Interviewer: An arginine on one helix of this target, a bacterial HicA family toxin from a type II toxin-antitoxin system, meets both chains of an antibody Fv.

The target sequence is MKLPRDLGGVELARLLCKHFGYRQVNQEGSHMILQTDAPRSHRLSVPAHPVLRPGTLNAILRAVADAKGIAKEDILRHL

The starting design is VH: QVQLQESGAEVMKPGASVKISCKATGYTFTDAGIEWMKQRPGGGLEYIGEIYPRDGKTYYNEKFKGKATFTADTSSNTAYMQLSSLTSEDSAVYYCARGRYVTDYWGQGTTLTVSS VL: DIELTQSPATLSVTPGDSVSLSCRASQSIFNVLHWYQQKSHEPPRLLIKYANILMSGIPSRFSGSGSGTDFTLSINSVETEDFGMYFCGQPTVQMITFGGGTKLEIK

Backbone model:
Amino acid sequence: MKLPRDLGGVELARLLCKHFGYRQVNQEGSHMILQTDAPRSHRLSVPAHPVLRPGTLNAILRAVADAKGIAKEDILRHL
Amino acid sequence: QVQLQESGAEVMKPGASVKISCKATGYTFTDAGIEWMKQRPGGGLEYIGEIYPRDGKTYYNEKFKGKATFTADTSSNTAYMQLSSLTSEDSAVYYCARGRYVTDYWGQGTTLTVSS
Amino acid sequence: DIELTQSPATLSVTPGDSVSLSCRASQSIFNVLHWYQQKSHEPPRLLIKYANILMSGIPSRFSGSGSGTDFTLSINSVETEDFGMYFCGQPTVQMITFGGGTKLEIK
Repeated sequence: MKLPRDLGGVELARLLCKHFGYRQVNQEGSHMILQTDAPRSHRLSVPAHPVLRPGTLNAILRAVADAKGIAKEDILRHL
Repeated sequence: QVQLQESGAEVMKPGASVKISCKATGYTFTDAGIEWMKQRPGGGLEYIGEIYPRDGKTYYNEKFKGKATFTADTSSNTAYMQLSSLTSEDSAVYYCARGRYVTDYWGQGTTLTVSS
Repeated sequence: DIELTQSPATLSVTPGDSVSLSCRASQSIFNVLHWYQQKSHEPPRLLIKYANILMSGIPSRFSGSGSGTDFTLSINSVETEDFGMYFCGQPTVQMITFGGGTKLEIK
């Protein structure tokens, strides 16, 4: 699956909260702070850019994949 | 040319159920969510929830949990919303819309009238 | 939930007038605010995404501005085809919410 080239940070955060067990716990400047407690506690910072740079997007997807014990492709299926 | 074609107007009695369809054409159906909205006369737009056709995952506005149920059929590129236990409060125009990153294309609307 | 408050509720104008419509969010939504036009008996149409990005095919007399909590839709020299309802909408991390709308009507 290819990385989307037009995905914004708010849209990514929304997907993570709706489908991957995160909730927004704070907002720090231009970043949304997301938290999950399952399978283990993980805190994630997502920038609210209108379009996420591919490197930033890929780093977030890898962090979520690692935290949830899933493949990055499992997240990409929802994008 | 993305199109969302909804089923026709419905007149229902209180306590009944209705199923509204939304057929998608002009894009890959599994690439975007289908969102559902309610608009009563003189009222604003209200988000009911959404379904992602690729895996069938749903999200419901808490206000509509137990009222609305979403399904999708990827073989016919059609999403469905069932409304149960109808009351006069359910009389409204119901829209389906495509929501991948932005809600960008809307169906023509389905008018539901629930008369006692 | 993030509330969107639109003002005024109704704008009565003559074609050729320039107008501004306000949308205020109850908390910062960054620039993630979309504007929709809804004419009588029609579905909403997306005009502007991300506060200020005009959708393809929308006349340049429409523009948007703002970020954070305060957003404005501007129409320079209103045309007769512009009359109708205007809604702002935003996706939150869980919810989509809309403003109550501004009716643009002929004076």

What holds that arginine?

Designer: It is the target's R14, and it shares a salt bridge partner, VH E50, with nearby K18. VH Y47 hydrogen bonds to both, and VL I96 rests against R14. Every structure and ranking here is computed, with no affinity measured. Numbering runs sequentially along each chain, and residues without a VH or VL label belong to the target.

Interviewer: What does VL Y50H do?

Designer: It ranks better and becomes the best design so far. The tyrosine hydrogen bonds to the target's E11 and packs against it. Histidine keeps that bond and leans on the target's P50 instead. The smaller ring may fit more easily, but the contacts don't settle it, especially as VH D55 stops packing on H78 and VL Q94 loses a backbone bond to K18.

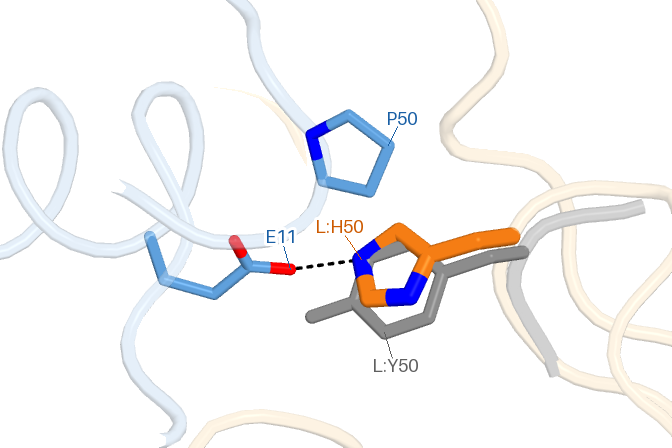
VL Y50H beside the target's E11 and P50, with the old side chain gray, the new one orange and target residues blue. Dashes in these pictures mark polar contacts in a single prediction; the discussion ignores those that don't recur across predictions.

Interviewer: And adding VL N31T with VL M95E?

Designer: The pair ranks better, so both are carried forward. VL residue 31 goes from grazing A48 and P50 to grazing only P50, and VL residue 95 has no lasting contact in either form. Elsewhere, VH R100 gains a salt bridge with D6. Any benefit seems indirect, and I can't assign it to either change.

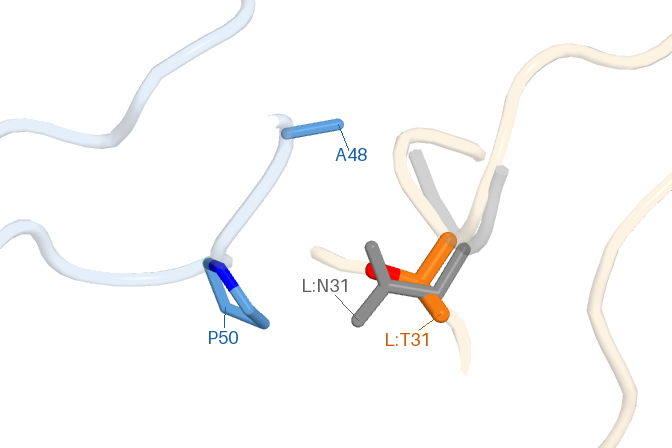
VL N31T with the target's A48 and P50.

Interviewer: How about VH Y101V, VL V32M and VL V93I together?

Designer: That mutant ranks far worse, with no reliable placement on the target. In the best design so far, VH Y101 lies across D6, L7, E11 and L79, VL V32 sits on V10, and VL V93 only brushes R14 and Q24. A short valine may not span the tyrosine's patch, though either VL change could also be responsible.

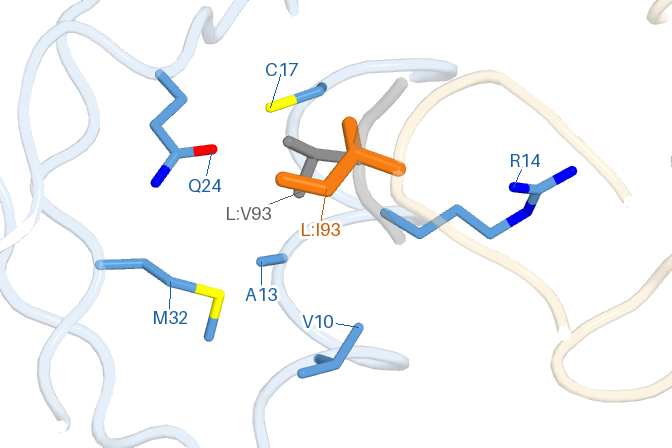
VL V93I with target residues including R14, C17, Q24 and M32.

Interviewer: What happens with VL F30L alone?

Designer: It ranks worse. Phenylalanine covers V10, Q27, S30, M32 and A48, whereas leucine reaches only S30 and A48. New contacts appear at R14 and K18, but VL T92 leaves V10 and the VH R100 bridge to D6 goes. I infer that this patch favors a broad, flat ring over a smaller branched side chain.

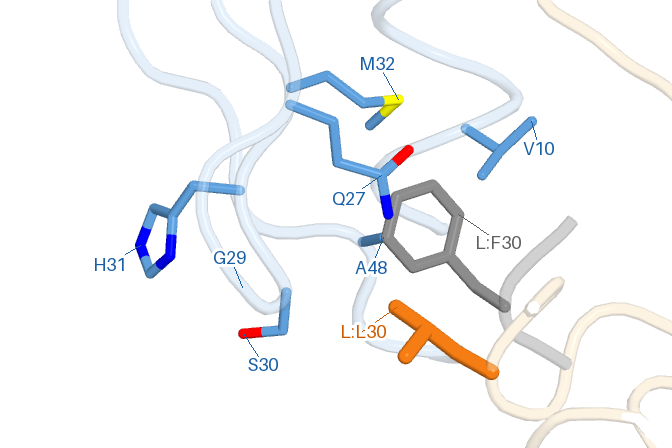
VL F30L among the target's V10, Q27, S30, M32 and A48.

Interviewer: And VH Y52W?

Designer: The ranking is about the same, so the tyrosine stays. Both rings pack against H78, and tryptophan adds a hydrogen bond to the backbone of R77. There appears to be room for the larger aromatic, but the extra bond brings no clear gain.

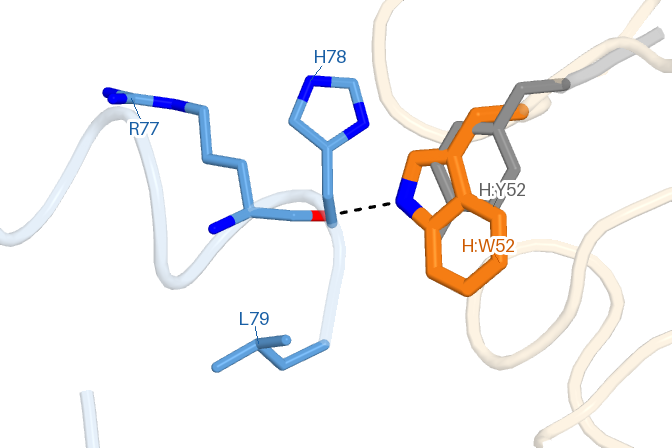
VH Y52W next to the target's R77, H78 and L79.

Interviewer: What about VH R54D, VH R100Y and VL T92M?

Designer: Together they rank far worse, and no dependable complex emerges. Beforehand, VH R54 packs on R77 and bonds to its backbone, VH R100 pairs with D6, and VL T92 touches V10. Aspartate cannot donate that backbone bond, and tyrosine cannot form a salt bridge. Either loss might matter, as might the longer methionine.

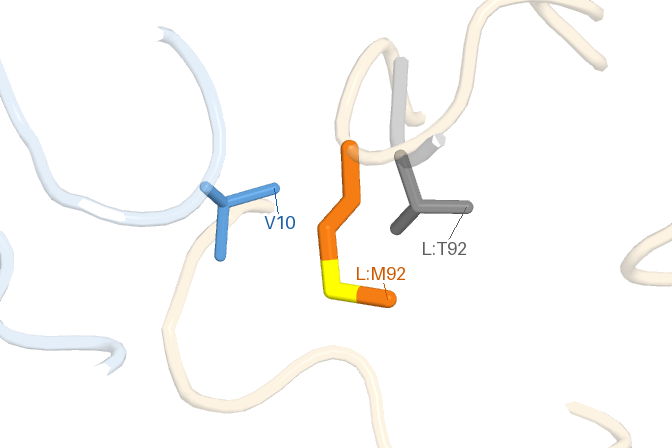
VL T92M near the target's V10, with the mutant laid onto the earlier design's pose.

Interviewer: Suppose the changes are VH Y59H, VL V93A and VL Q94N?

Designer: This mutant ranks far worse, and its position on the target is uncertain. VH Y59 normally lies against K18, while the two VL residues lightly touch R14. All three replacements are smaller, so they may leave those long basic side chains less supported. Without a trustworthy structure, that remains a guess.

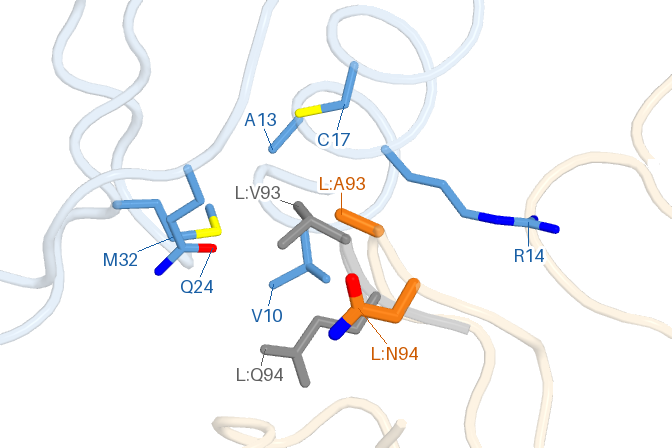
VL Q94N and VL V93A with target residues including R14, C17 and Q24.

Interviewer: How do VH Y59M, VH Y101K and VL T92S fare?

Designer: They rank worse. Methionine hardly reaches K18, where the tyrosine packs. Lysine forms a salt bridge with D6 but gives up the ring's broad coverage, and serine trades packing on V10 for a backbone bond to R14. VH R100 also loses D6, and the bonds from VH Y47 to R14 and VH D55 to H78 disappear. The new polar contacts apparently don't repay those combined losses.

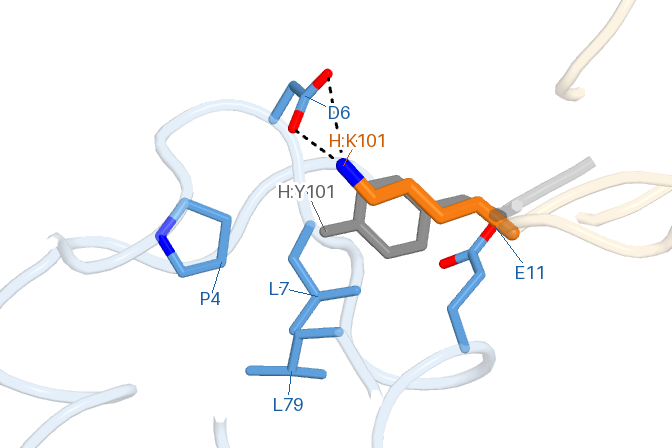
VH Y101K with the target's P4, D6, L7, E11 and L79.

Interviewer: And VH Y52E, VH Y101F and VL P91R?

Designer: Worse is how that set ranks. Glutamate swaps the packing on H78 for a salt bridge with K18, and phenylalanine retains D6 and L7 but not E11 or L79. Where proline merely brushes R14, arginine presses a like charge against it, and R14 loses both VH Y47 and VH E50. Repulsion there is a plausible cause, though it isn't isolated.

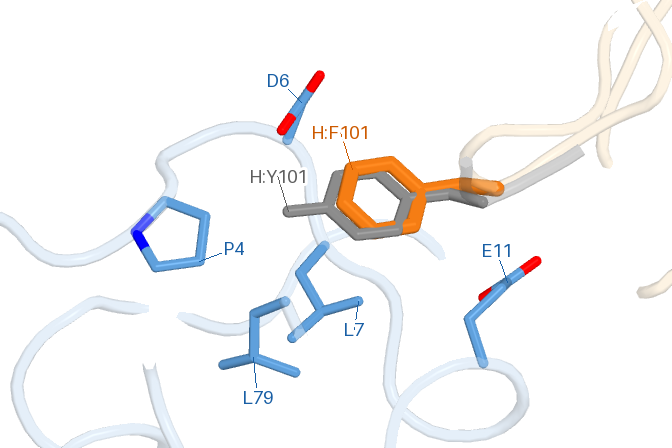
VH Y101F with the target's P4, D6, L7, E11 and L79.

Interviewer: What if VL H50Y restores the tyrosine, alongside VL Q94I?

Designer: The result ranks worse. Tyrosine keeps the bond to E11 and packs on P50. VL residue 94 goes from a slight touch on R14 to a backbone bond, and VL S28 gains a bond to Q27, but VL F30 slips off V10. The drop agrees with the earlier preference for histidine, although the isoleucine may contribute.

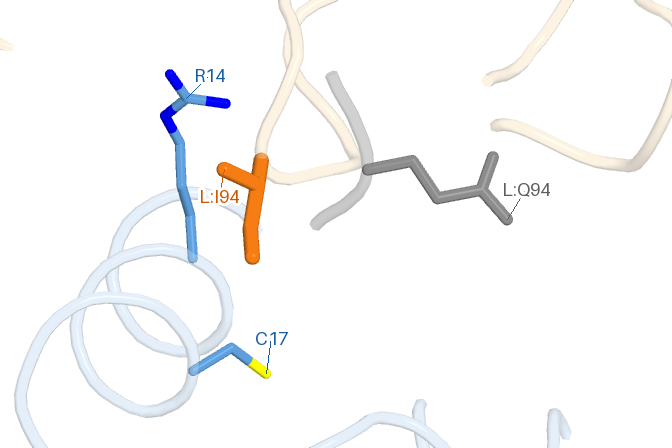
VL Q94I beside the target's R14 and C17.

Interviewer: What comes of VL V32F by itself?

Designer: It ranks worse. Valine touches only V10, while phenylalanine also reaches G8, E11, A48, H49 and P50. Meanwhile VL T92 loses V10, and VH R100 loses its bridge to D6. The bulky ring probably nudges its neighbors out of place, so wider contact at one position need not improve the whole interface.

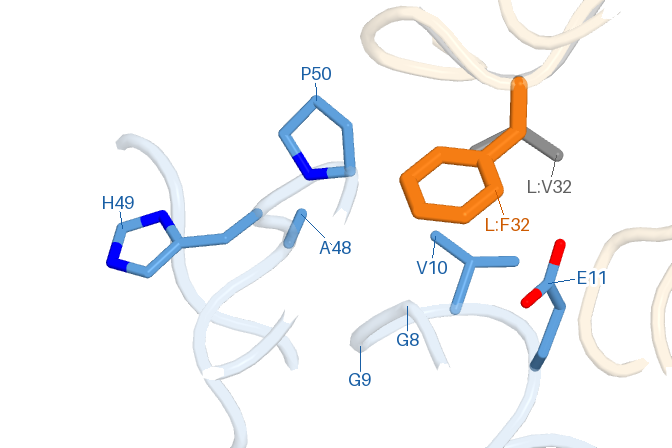
VL V32F among target residues including G8, V10, E11, A48 and P50.

Interviewer: And VL F30N?

Designer: That single change ranks far worse, leaving no credible docked arrangement. A small polar amide replaces the ring that spans V10, Q27, S30, M32 and A48. Taken with leucine's milder decline, this suggests that both size and nonpolar surface matter here.

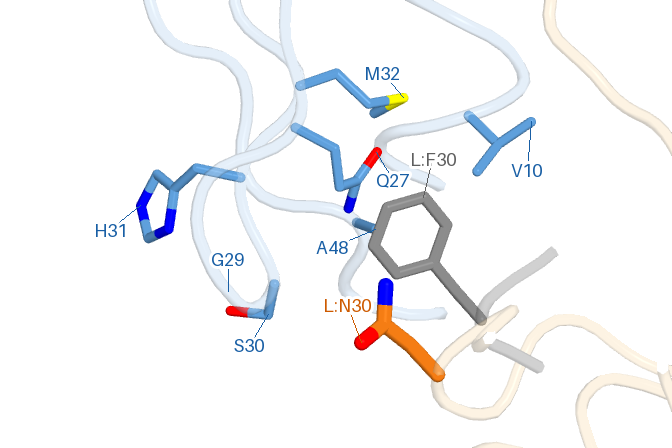
VL F30N with the target's V10, Q27, S30, M32 and A48.

Interviewer: Where do VH Y52S, VH R54E and VL V32E land?

Designer: They rank far worse, and the prediction cannot place the antibody with confidence. The changes remove the ring on H78, the arginine bonded to R77's backbone, and the valine on V10. The glutamate in VL would also bring a negative charge near nonpolar V10 and acidic E11. Any of these could be costly.

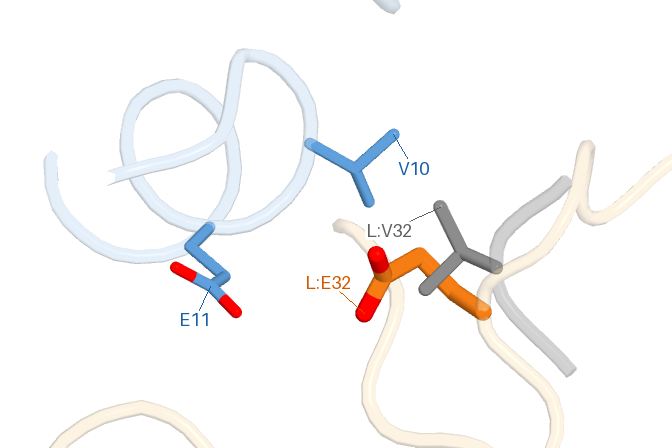
VL V32E beside the target's V10 and E11.

Interviewer: What about VH E50D, VH Y101R and VL V93Y?

Designer: This combination ranks far better and is now the best design so far. The shorter aspartate keeps the salt bridges to R14 and K18, though it no longer packs on K18. Arginine lies along D6, L7 and E11 much as the tyrosine does, losing L79 but taking over the D6 bridge from VH R100. It seems to offer charge and packing together.

In VL, tyrosine replaces a valine that makes little contact. It packs on the strand residues Q24, M32 and L34, hydrogen bonds to Q27, and bonds to R14 through its backbone. VL S28 also gains a backbone bond to Q27, while VL H50 lets go of E11. The three changes share the credit.

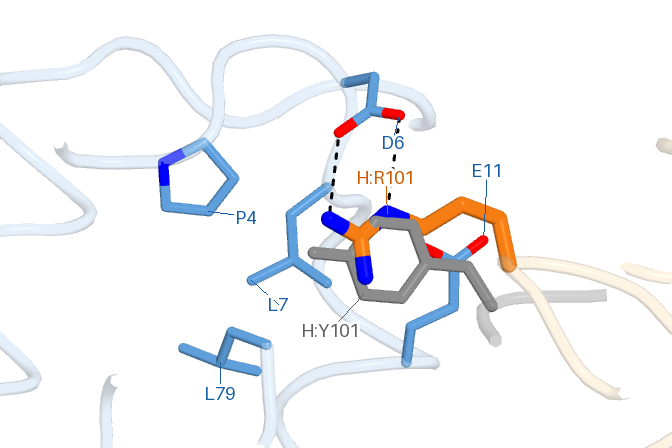
VH Y101R with the target's P4, D6, L7, E11 and L79.

Interviewer: From there, what does VL P91F do?

Designer: It ranks far worse. The backbone bond from this position to R14 survives, and the ring adds packing on R14. However, R14 loses VH Y47 and its salt bridge with VH D50, and VH R54 releases R77. New contacts at H19, L79 and E11 don't compensate. The mutant containing VL P91R shows similar losses at R14, so bulk here probably crowds that arginine away from its VH partners.

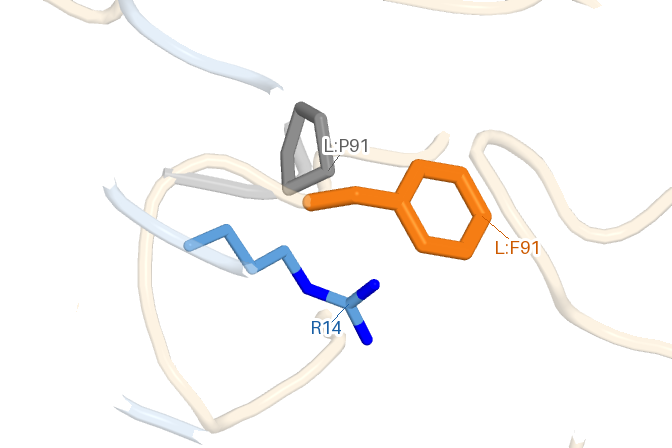
VL P91F beside the target's R14.

Interviewer: And the reversions VH R101Y and VL Y93V, with VL T92N?

Designer: The mutant ranks far worse. The VH tyrosine regains L79 but cannot form the D6 salt bridge. Valine touches A13, C17 and Q24, giving up M32, L34 and the bond to Q27. Asparagine keeps V10 and adds a backbone bond to R14, while VL Q94 comes off C17 and K18. Since VH D50 remains, the aspartate alone seems insufficient for the earlier gain, though the asparagine clouds the comparison.

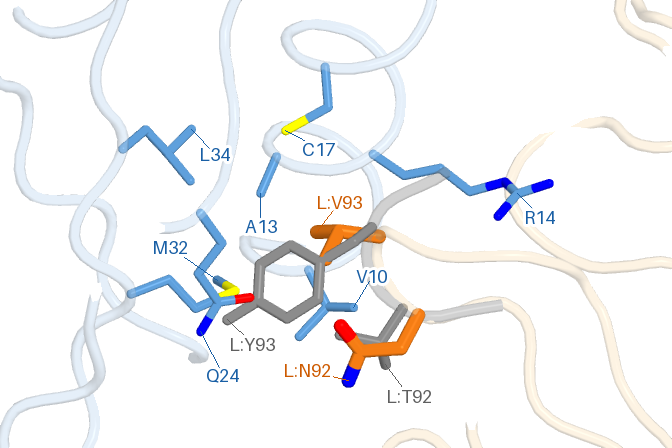
VL Y93V and VL T92N with target residues including V10, R14, Q24, M32 and L34.

Interviewer: How does VH Y52N with VL P91A turn out?

Designer: It ranks far worse, without a convincing complex. In the best design so far, VH Y52 packs on H78 and bonds to R77's backbone, and VL P91 makes a backbone bond to R14. Asparagine lacks the ring, and alanine may loosen a loop that proline stiffens. Their effects can't be separated.

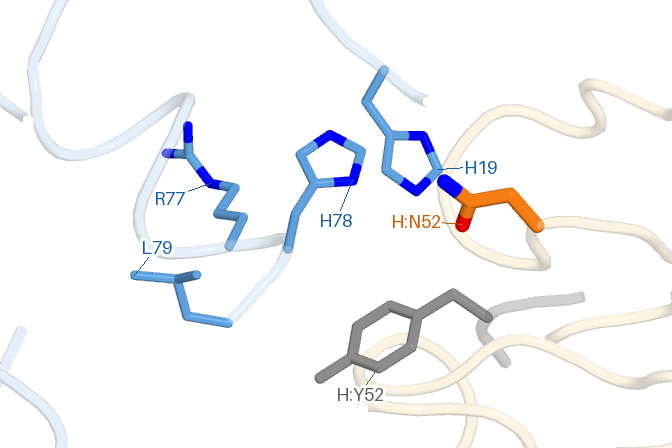
VH Y52N with the target's H19, R77, H78 and L79.

Interviewer: Which design comes out on top overall?

Designer: The one carrying VH E50D and Y101R, with VL N31T, Y50H, V93Y and M95E. It ranks far better than the start, and its interface is predicted with confidence.

Its sequence is VH: QVQLQESGAEVMKPGASVKISCKATGYTFTDAGIEWMKQRPGGGLEYIGDIYPRDGKTYYNEKFKGKATFTADTSSNTAYMQLSSLTSEDSAVYYCARGRRVTDYWGQGTTLTVSS VL: DIELTQSPATLSVTPGDSVSLSCRASQSIFTVLHWYQQKSHEPPRLLIKHANILMSGIPSRFSGSGSGTDFTLSINSVETEDFGMYFCGQPTYQEITFGGGTKLEIK

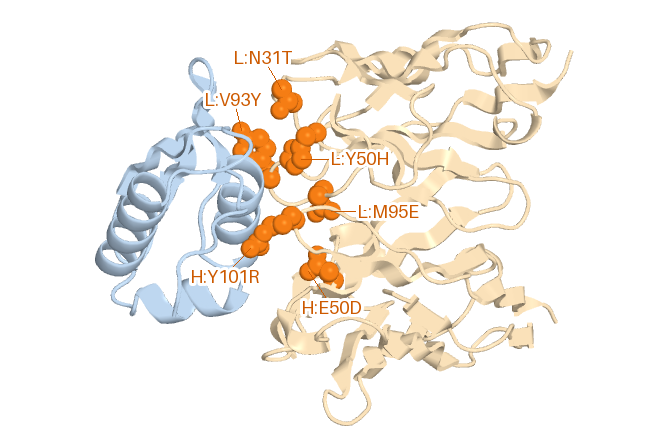
The whole final complex, with the target pale blue, the binder pale orange and side chains that differ from the start as orange spheres.

Interviewer: So what does this target want from a binder?

Designer: The predictions favor an acid at VH 50 pairing with R14 and K18, supported by tyrosines at VH 47 and 59. They favor phenylalanine at VL 30 over the patch around M32, a compact valine at VL 32 against V10, and proline at VL 91. Histidine is preferred to tyrosine at VL 50.

With less certainty, since these come from combined changes, they favor arginine at VH 101 along D6, L7 and E11, tyrosine at VL 93 on the strands, and arginine at VH 54 by R77. Against H78, either tyrosine or tryptophan serves at VH 52.

The things to avoid are a smaller or polar side chain at VL 30, bulk at VL 32 or 91, and probably positive charge beside R14. Added contacts are not expected to strengthen binding when they cost R14 its VH partners.